User: The target is a thioesterase from Verrucomicrobiota.

Target sequence: MSLLKNIHAKFTTILQVRPDDIDMNKHVHSSRYLDYVLAARFDQMERCYKMPMQSFLDIGLSWYIKTSHIEFIRPLKINDHFSVTTNIESFYNKGVKIEFEINRKENNKICSKGFMDCSLIDINSGRSITIPDDIKKLYEI

Starting nanobody, numbered sequentially: QVQLQESGGGLVQAGGSLRLSCAASGSLSSGYLAGWYRQAPGKQREFVAISLGEYTRAAGSVKGRFTISRDNAKNTVYLQMNSLEPEDTAVYYCNVIRGGQEYWGQGTQVTVSA

Modelled complex:
Amino acid sequence: MSLLKNIHAKFTTILQVRPDDIDMNKHVHSSRYLDYVLAARFDQMERCYKMPMQSFLDIGLSWYIKTSHIEFIRPLKINDHFSVTTNIESFYNKGVKIEFEINRKENNKICSKGFMDCSLIDINSGRSITIPDDIKKLYEI
Amino acid sequence: QVQLQESGGGLVQAGGSLRLSCAASGSLSSGYLAGWYRQAPGKQREFVAISLGEYTRAAGSVKGRFTISRDNAKNTVYLQMNSLEPEDTAVYYCNVIRGGQEYWGQGTQVTVSA
């Protein structure tokens, strides 16, 4: 077991279900859960890492979701407040795996969990790049 | 806990060059975002240049004239300023982001005379 496994902290963002997120069953539509994760991750990049997406864009780089996996365990409902907690699970050659968990604030019950695999893209070429060690080190907090 | 100290400012004639240095009190091994910002009297602070590893960018107003660089062995970030103009007159600040923390230097004055 590597001592370096604990170099990626978990960060949390609190959000609230919006009326337009609700389907006819008065539950949050499944398609909105990834939007919550993305909003939370953007908040965490800026607030926790001090590296908002704009900082990458300014130097010609962008993060792109390649794949995602999401489990729907308990539905979120109108007016629910919920937490979105994310952490980096690992870096690999051209990507990063980010785990997430969504919990209802009222009772701390898990509503959703999963992961995203993201690639770092050079905006000028449109190609994925090997993630530089400088970037990996930036996220060791 | 990183402390930053800028140096290399001063008075220079238009068309001249200066090299600013930003020395860090701790190791600045890989994994940090470095930047230079400037503030003229009565103006808001503005972006000049940033560096993240090998990737760099400069503001449009200084593109082609100013270059950010770094030497991790010396724990130092540089701003090479060429073809200076009176409008470049400002206090220049070094900025480093590392480990979720943001650090600022105290600034160095650059004055460009006509």
């Amino acid at each position: 077991m590597s001592l370096l496994k604990n170099i990626h902290a978990k960060f949390t963002t609190i959000l609230q279900v919006r009326p337009d997120d609700i389907d006819m069953n008065k539950h949050v539509h499944s398609s909105r859960y990834l939007d919550y994760v993305l909003a939370a991750r953007f908040d965490q990049m800026e607030r926790c890492y001090k590296m908002p997406m704009q900082s990458f864009l300014d130097i010609g780089l962008s993060w792109y979701i390649k794949t995602s996996h999401i489990e729907f365990i308990r539905p979120l409902k109108i007016n629910d407040h919920f937490s979105v907690t994310t952490n980096i699970e690992s870096f690999y050659n051209k990507g990063v795996k980010i785990e997430f968990e969504i919990n209802r604030k009222e009772n701390n019950k898990i509503c959703s969990k999963g992961f995203m695999d993201c690639s770092l893209i050079d905006i000028n070429s449109g190609r994925s790049i090997t993630i530089p060690d400088d970037i990996k080190k930036l996220y060791e907090i | 806990q990183v402390q930053l100290q800028e140096s290399g400012g001063g008075l220079v004639q238009a068309g001249g060059s200066l090299r600013l240095s930003c020395a860090a009190s701790g190791s600045l091994s890989s994994g940090y975002l470095a930047g230079w910002y400037r503030q003229a009297p009565g103006k808001q602070r503005e972006f000049v240049a940033i560096s993240l590893g090998e990737y760099t960018r400069a503001a449009g107003s200084v593109k082609g004239r100013f270059t950010i660089s770094r030497d991790n062995a010396k724990n130092t970030v540089y701003l090479q300023m060429n073809s200076l103009e009176p409008e470049d007159t400002a206090v220049y600040y070094c900025n480093v982001i590392r480990g979720g923390q943001e650090y600022w230097g105290q600034g160095t004055q650059v004055t460009v005379s006509a």

Advisor: All structures and binding outcomes here are computed predictions, not laboratory measurements.

User: What does G31Y+Y55R do to the nanobody?

Advisor: Predicted binding is weaker, so the starting design remains the current lead. In it, G31 in CDR1 makes a backbone hydrogen bond to target D134, and Y55 in CDR2 rests against target I59, L61, I129 and P132. The variant has no reliable pose, and this design alone cannot say which change is responsible.

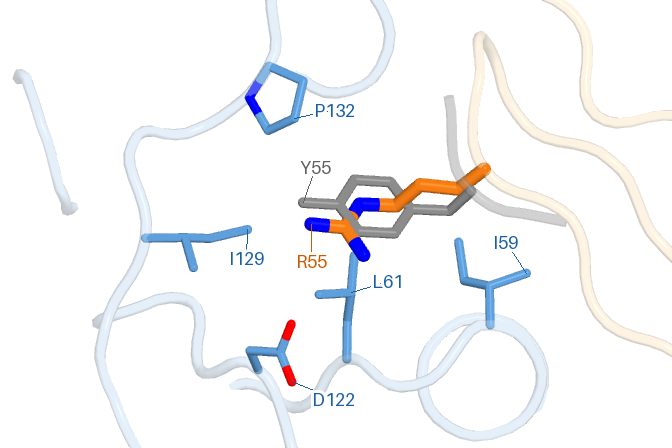
Y55R near target I59, L61 and D122, with the old side chain gray, the new one orange and target residues blue. In every panel, a dashed line is a polar contact in that particular model; a bond that most other predictions lack is treated as absent in the text.

User: And Y55R alone?

Advisor: Predicted affinity increases, making this the current lead. Arginine keeps the contact with target L61, hydrogen-bonds to the I59 backbone and forms a salt bridge with D122. Its long stem and charged tip seem to suit a hydrophobic patch bordered by an acid. Binder S30 also trades contact with target D134 for a hydrogen bond to K137. The previous loss therefore points to G31Y.

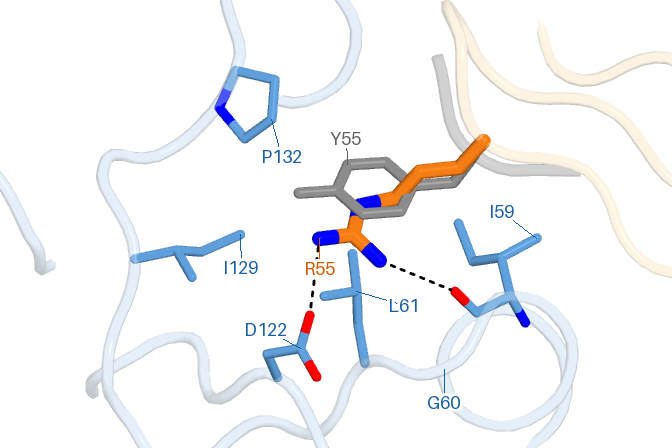
Y55R beside target I59, L61 and D122.

User: What about R55L?

Advisor: Computed binding goes down, and R55 stays. Leucine still touches target L61, but it is shorter and nonpolar, and makes neither the D122 salt bridge nor the hydrogen bond to I59.

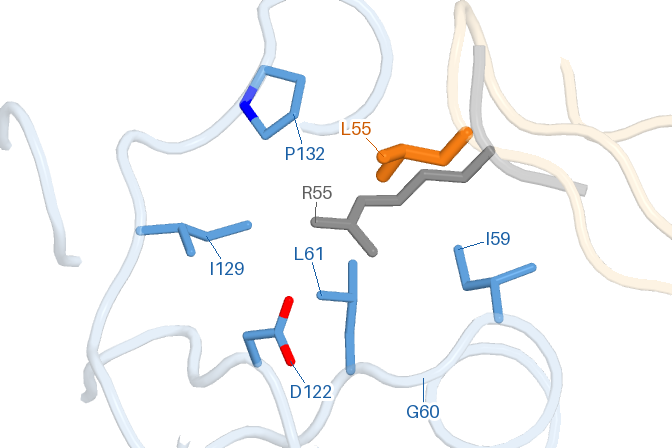
R55L beside target I59, L61 and D122.

User: How does S30H+Y32E fare in CDR1?

Advisor: It brings a large predicted loss, and neither change is kept. In the current lead, S30 hydrogen-bonds to target K137, while Y32 only grazes target L138. The variant cannot be placed with confidence, and the two effects cannot be separated.

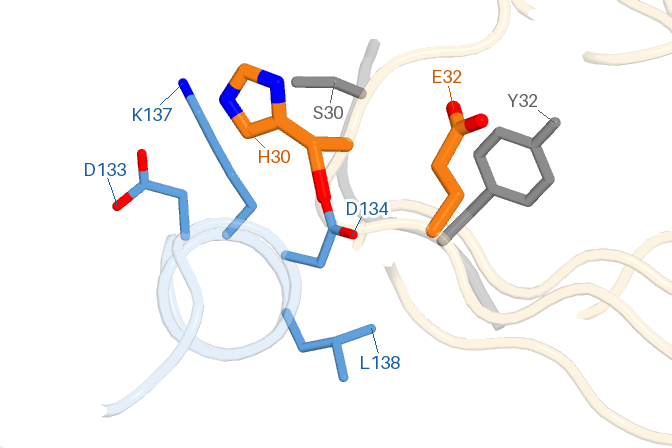
S30H+Y32E near target D134, K137 and L138.

User: What happens with Y32T?

Advisor: The design scores far below the current lead in predicted binding and has no dependable pose. Tyrosine's faint contact with target L138 does not explain so large a drop. The ring may instead support the shape of the nanobody's binding loops.

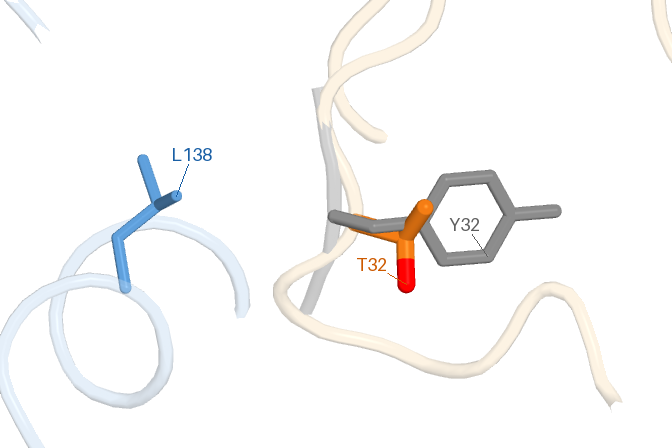
Y32T near target L138.

User: And R55Q+G99F?

Advisor: Predicted binding is much weaker, so both are dropped. Glutamine removes the charge that pairs with target D122, and phenylalanine adds bulk in CDR3 where glycine just brushes target I141. With no trustworthy pose, either or both could be the cause.

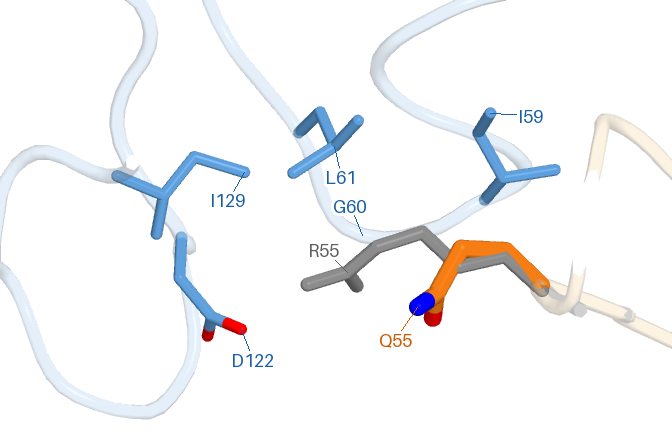
R55Q, overlaid on the earlier design's pose, near target I59, L61 and D122.

User: What does Y32K do?

Advisor: Predicted affinity decreases, and Y32 stays. Lysine grazes target L138 just as tyrosine does, and binder R57 gains a hydrogen bond to the backbone of target L57, so the contacts do not account for the loss. A long side chain may replace the ring's support better than threonine does, though only partly.

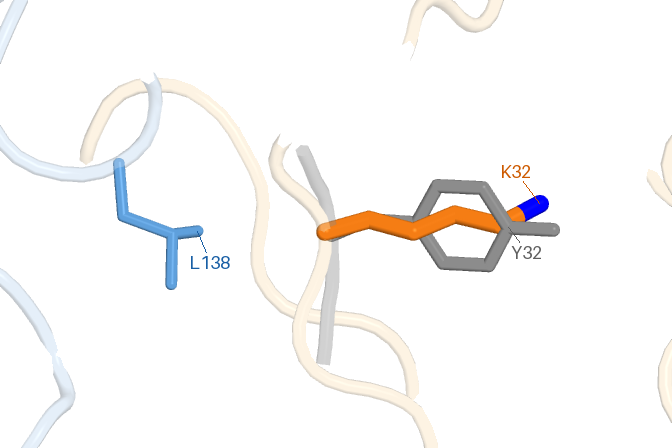
Y32K near target L138.

User: How about I97V+G100F in CDR3?

Advisor: This is a predicted gain, and both changes enter the current lead. G100 lies only at the fringe of target C48, Y49, K50 and I141, whereas F100 settles against A9, F11, Y49, Y139, E140 and I141. The smaller V97 keeps target K50 but lets go of M51, and binder G53 loses its backbone hydrogen bond to target D134. Filling a partly aromatic patch with a ring is a plausible source of the gain, but neither change is tested alone.

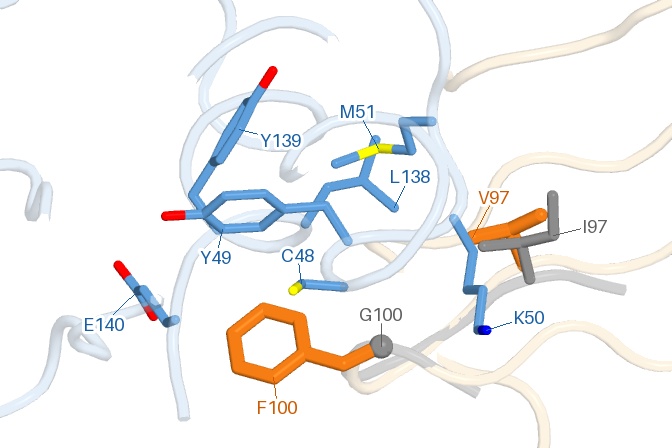
I97V+G100F near target Y49, K50, M51, Y139 and E140.

User: What does R55L do in this background?

Advisor: Computed binding goes down sharply, and no convincing pose emerges. The current lead keeps R55, which lies against target I59 and L61 and pairs with D122. A short hydrophobic side chain again appears unable to cover this site.

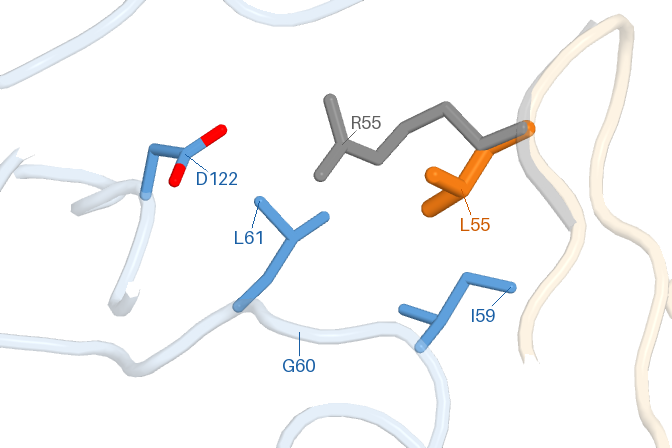
R55L, overlaid on the earlier design's pose, near target I59, L61 and D122.

User: And R57N in CDR2?

Advisor: Predicted binding is stronger, so N57 joins the current lead. Arginine leans on target D58 and I59, while asparagine touches D58 and hydrogen-bonds to its backbone. A compact amide may fit against this helix more readily than a long, flexible side chain. Binder L33 and V97 also pick up contact with target M51, while F100 loses E140.

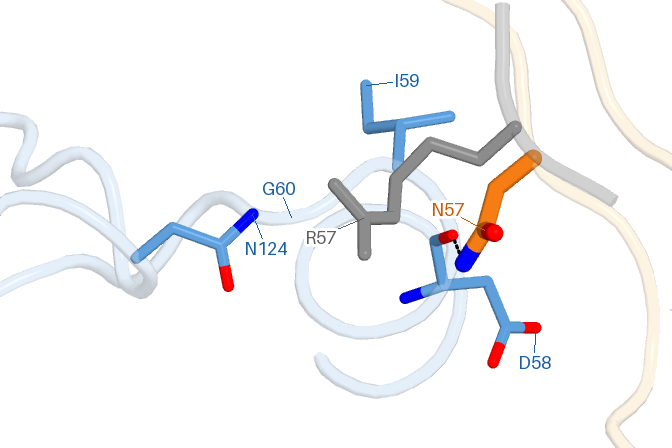
R57N beside target D58 and I59.

User: What about L33K in CDR1?

Advisor: It scores above the current lead in predicted binding and takes its place. Both side chains rest on target M51, as lysine's hydrocarbon stem allows. Binder R55 and N57 gain contact with target I59 as L52 loses it, and F100 regains target E140. The benefit may come from this resettling, since position 33 itself shows no new interaction.

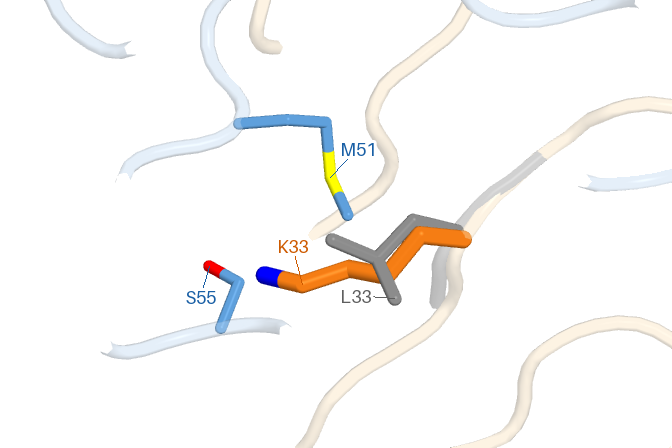
L33K near target M51 and S55.

User: What if position 55 returns to tyrosine, R55Y?

Advisor: Predicted binding is about the same, and R55 is retained. Tyrosine gives up target L61 and the D122 salt bridge, but keeps I59 and reaches P132. The salt bridge thus seems dispensable in this background. A broad ring may make up for it through packing in a way the smaller leucine cannot.

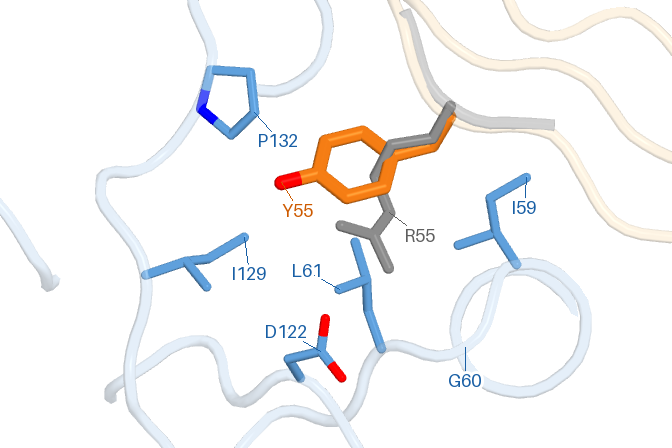
R55Y near target I59, L61, D122 and P132.

User: How does L52W fare in CDR2?

Advisor: Predicted affinity decreases steeply, so L52 stays. Leucine sits against target I135 and L138, and tryptophan adds M51, F56 and I59. However, the hydrogen bonds from binder S30 to target K137 and from binder G31 to target D134 disappear. The bulky ring probably pushes CDR1 away from that helix, costing more than the added packing returns.

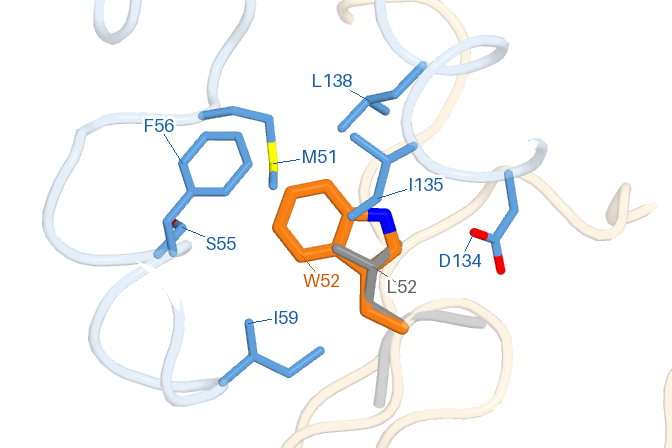
L52W among target M51, F56, I59, I135 and L138.

User: And V97D?

Advisor: The result is a large predicted loss with no reliable pose, and V97 stays. Valine nestles against target K50 and M51. Although a lysine is nearby, this spot seems to call for nonpolar packing, and shielding a carboxylate from water there would be costly.

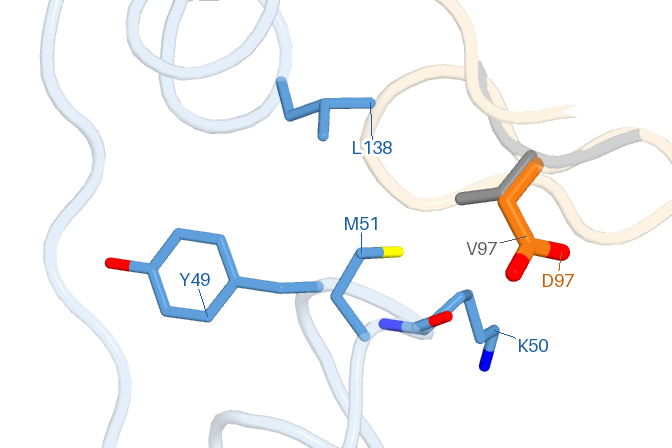
V97D, overlaid on the earlier design's pose, near target K50 and M51.

User: What does N57P do?

Advisor: Computed binding goes down a long way, and the current lead is unchanged. Proline still touches target I59, but it cannot donate the hydrogen bond to the D58 backbone. Binder R55 also loses contact with I59, suggesting that the rigid ring disturbs CDR2.

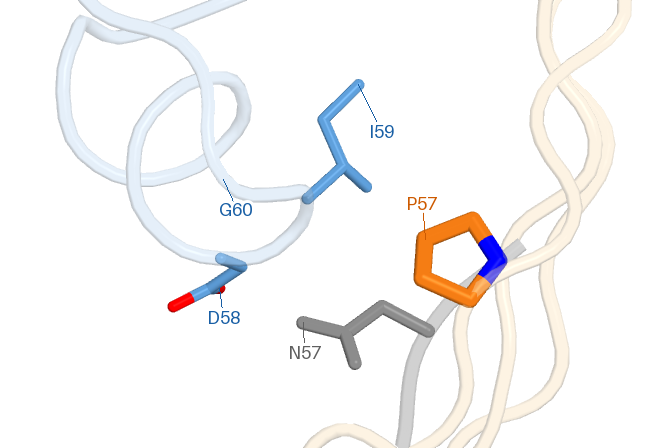
N57P beside target D58 and I59.

User: How about G31N?

Advisor: Predicted binding is weaker, so G31 remains. Asparagine touches target K137, but the backbone hydrogen bond to D134 goes, as does binder S30's bond to K137. Binder K33 and V97 leave target M51. K33 instead hydrogen-bonds to target S55 and the K50 backbone, and binder L52 meets S55. Together with G31Y, this suggests that a side chain at 31 disrupts CDR1's close approach to the helix.

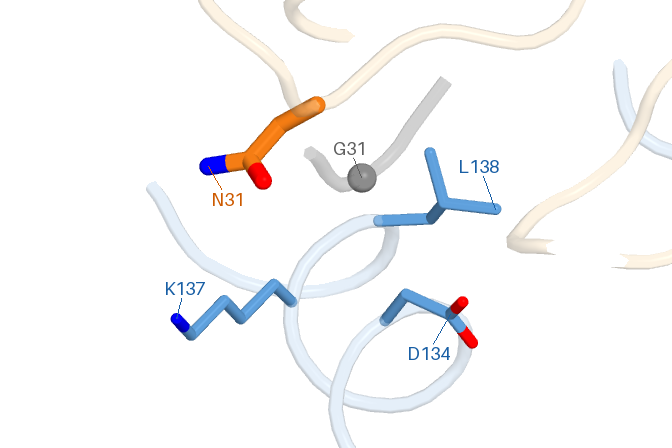
G31N near target D134, K137 and L138.

User: And T56V in CDR2?

Advisor: Predicted affinity is essentially unchanged, and T56 stays. These similarly shaped side chains both only skim target I59, so exchanging a hydroxyl for a methyl seems to matter little.

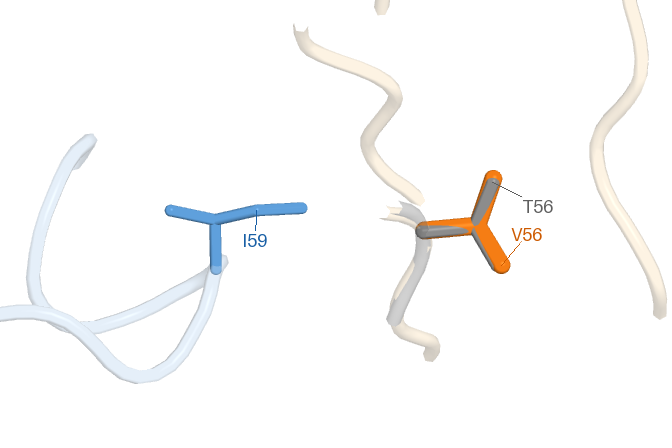
T56V near target I59.

User: Which design is best overall?

Advisor: The one carrying L33K+Y55R+R57N+I97V+G100F. Its predicted binding is far stronger than the starting design's, and its interface is modelled with confidence.

Final sequence: QVQLQESGGGLVQAGGSLRLSCAASGSLSSGYKAGWYRQAPGKQREFVAISLGERTNAAGSVKGRFTISRDNAKNTVYLQMNSLEPEDTAVYYCNVVRGFQEYWGQGTQVTVSA

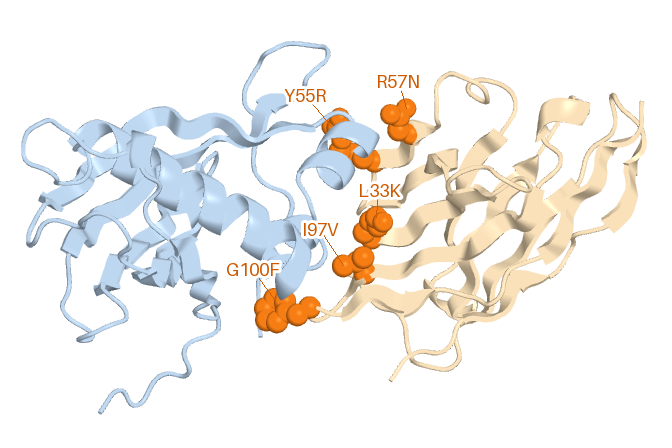
The final complex, with the target pale blue, the binder pale orange and side chains that differ from the start as orange spheres.

User: What does this target want from a binder?

Advisor: The predictions favor a close fit against the target helix bearing D134, I135, K137 and L138. Binder S30 and G31 supply hydrogen bonds there, and L52 supplies a medium-sized hydrophobic side chain. Tyrosine is preferred at binder position 32, despite its minimal contact.

Around target D58 and I59, they favor asparagine at binder position 57 to bond with the backbone, alongside packing from binder F47 and I50. Position 55 does best with arginine, reaching target L61 and D122, though tyrosine matches it in the final background.

Target K50 and M51 are covered by the binder's nonpolar V97, with K33 on M51 and E102 on K50. Binder F100 fills the patch around target F11, Y49 and Y139, although its predicted benefit is seen only together with I97V.

The predictions argue against a side chain at binder position 31, replacing Y32, tryptophan at 52, leucine at 55, proline at 57 and aspartate at 97. Extra contacts appear not to help when they displace CDR1's hydrogen bonds.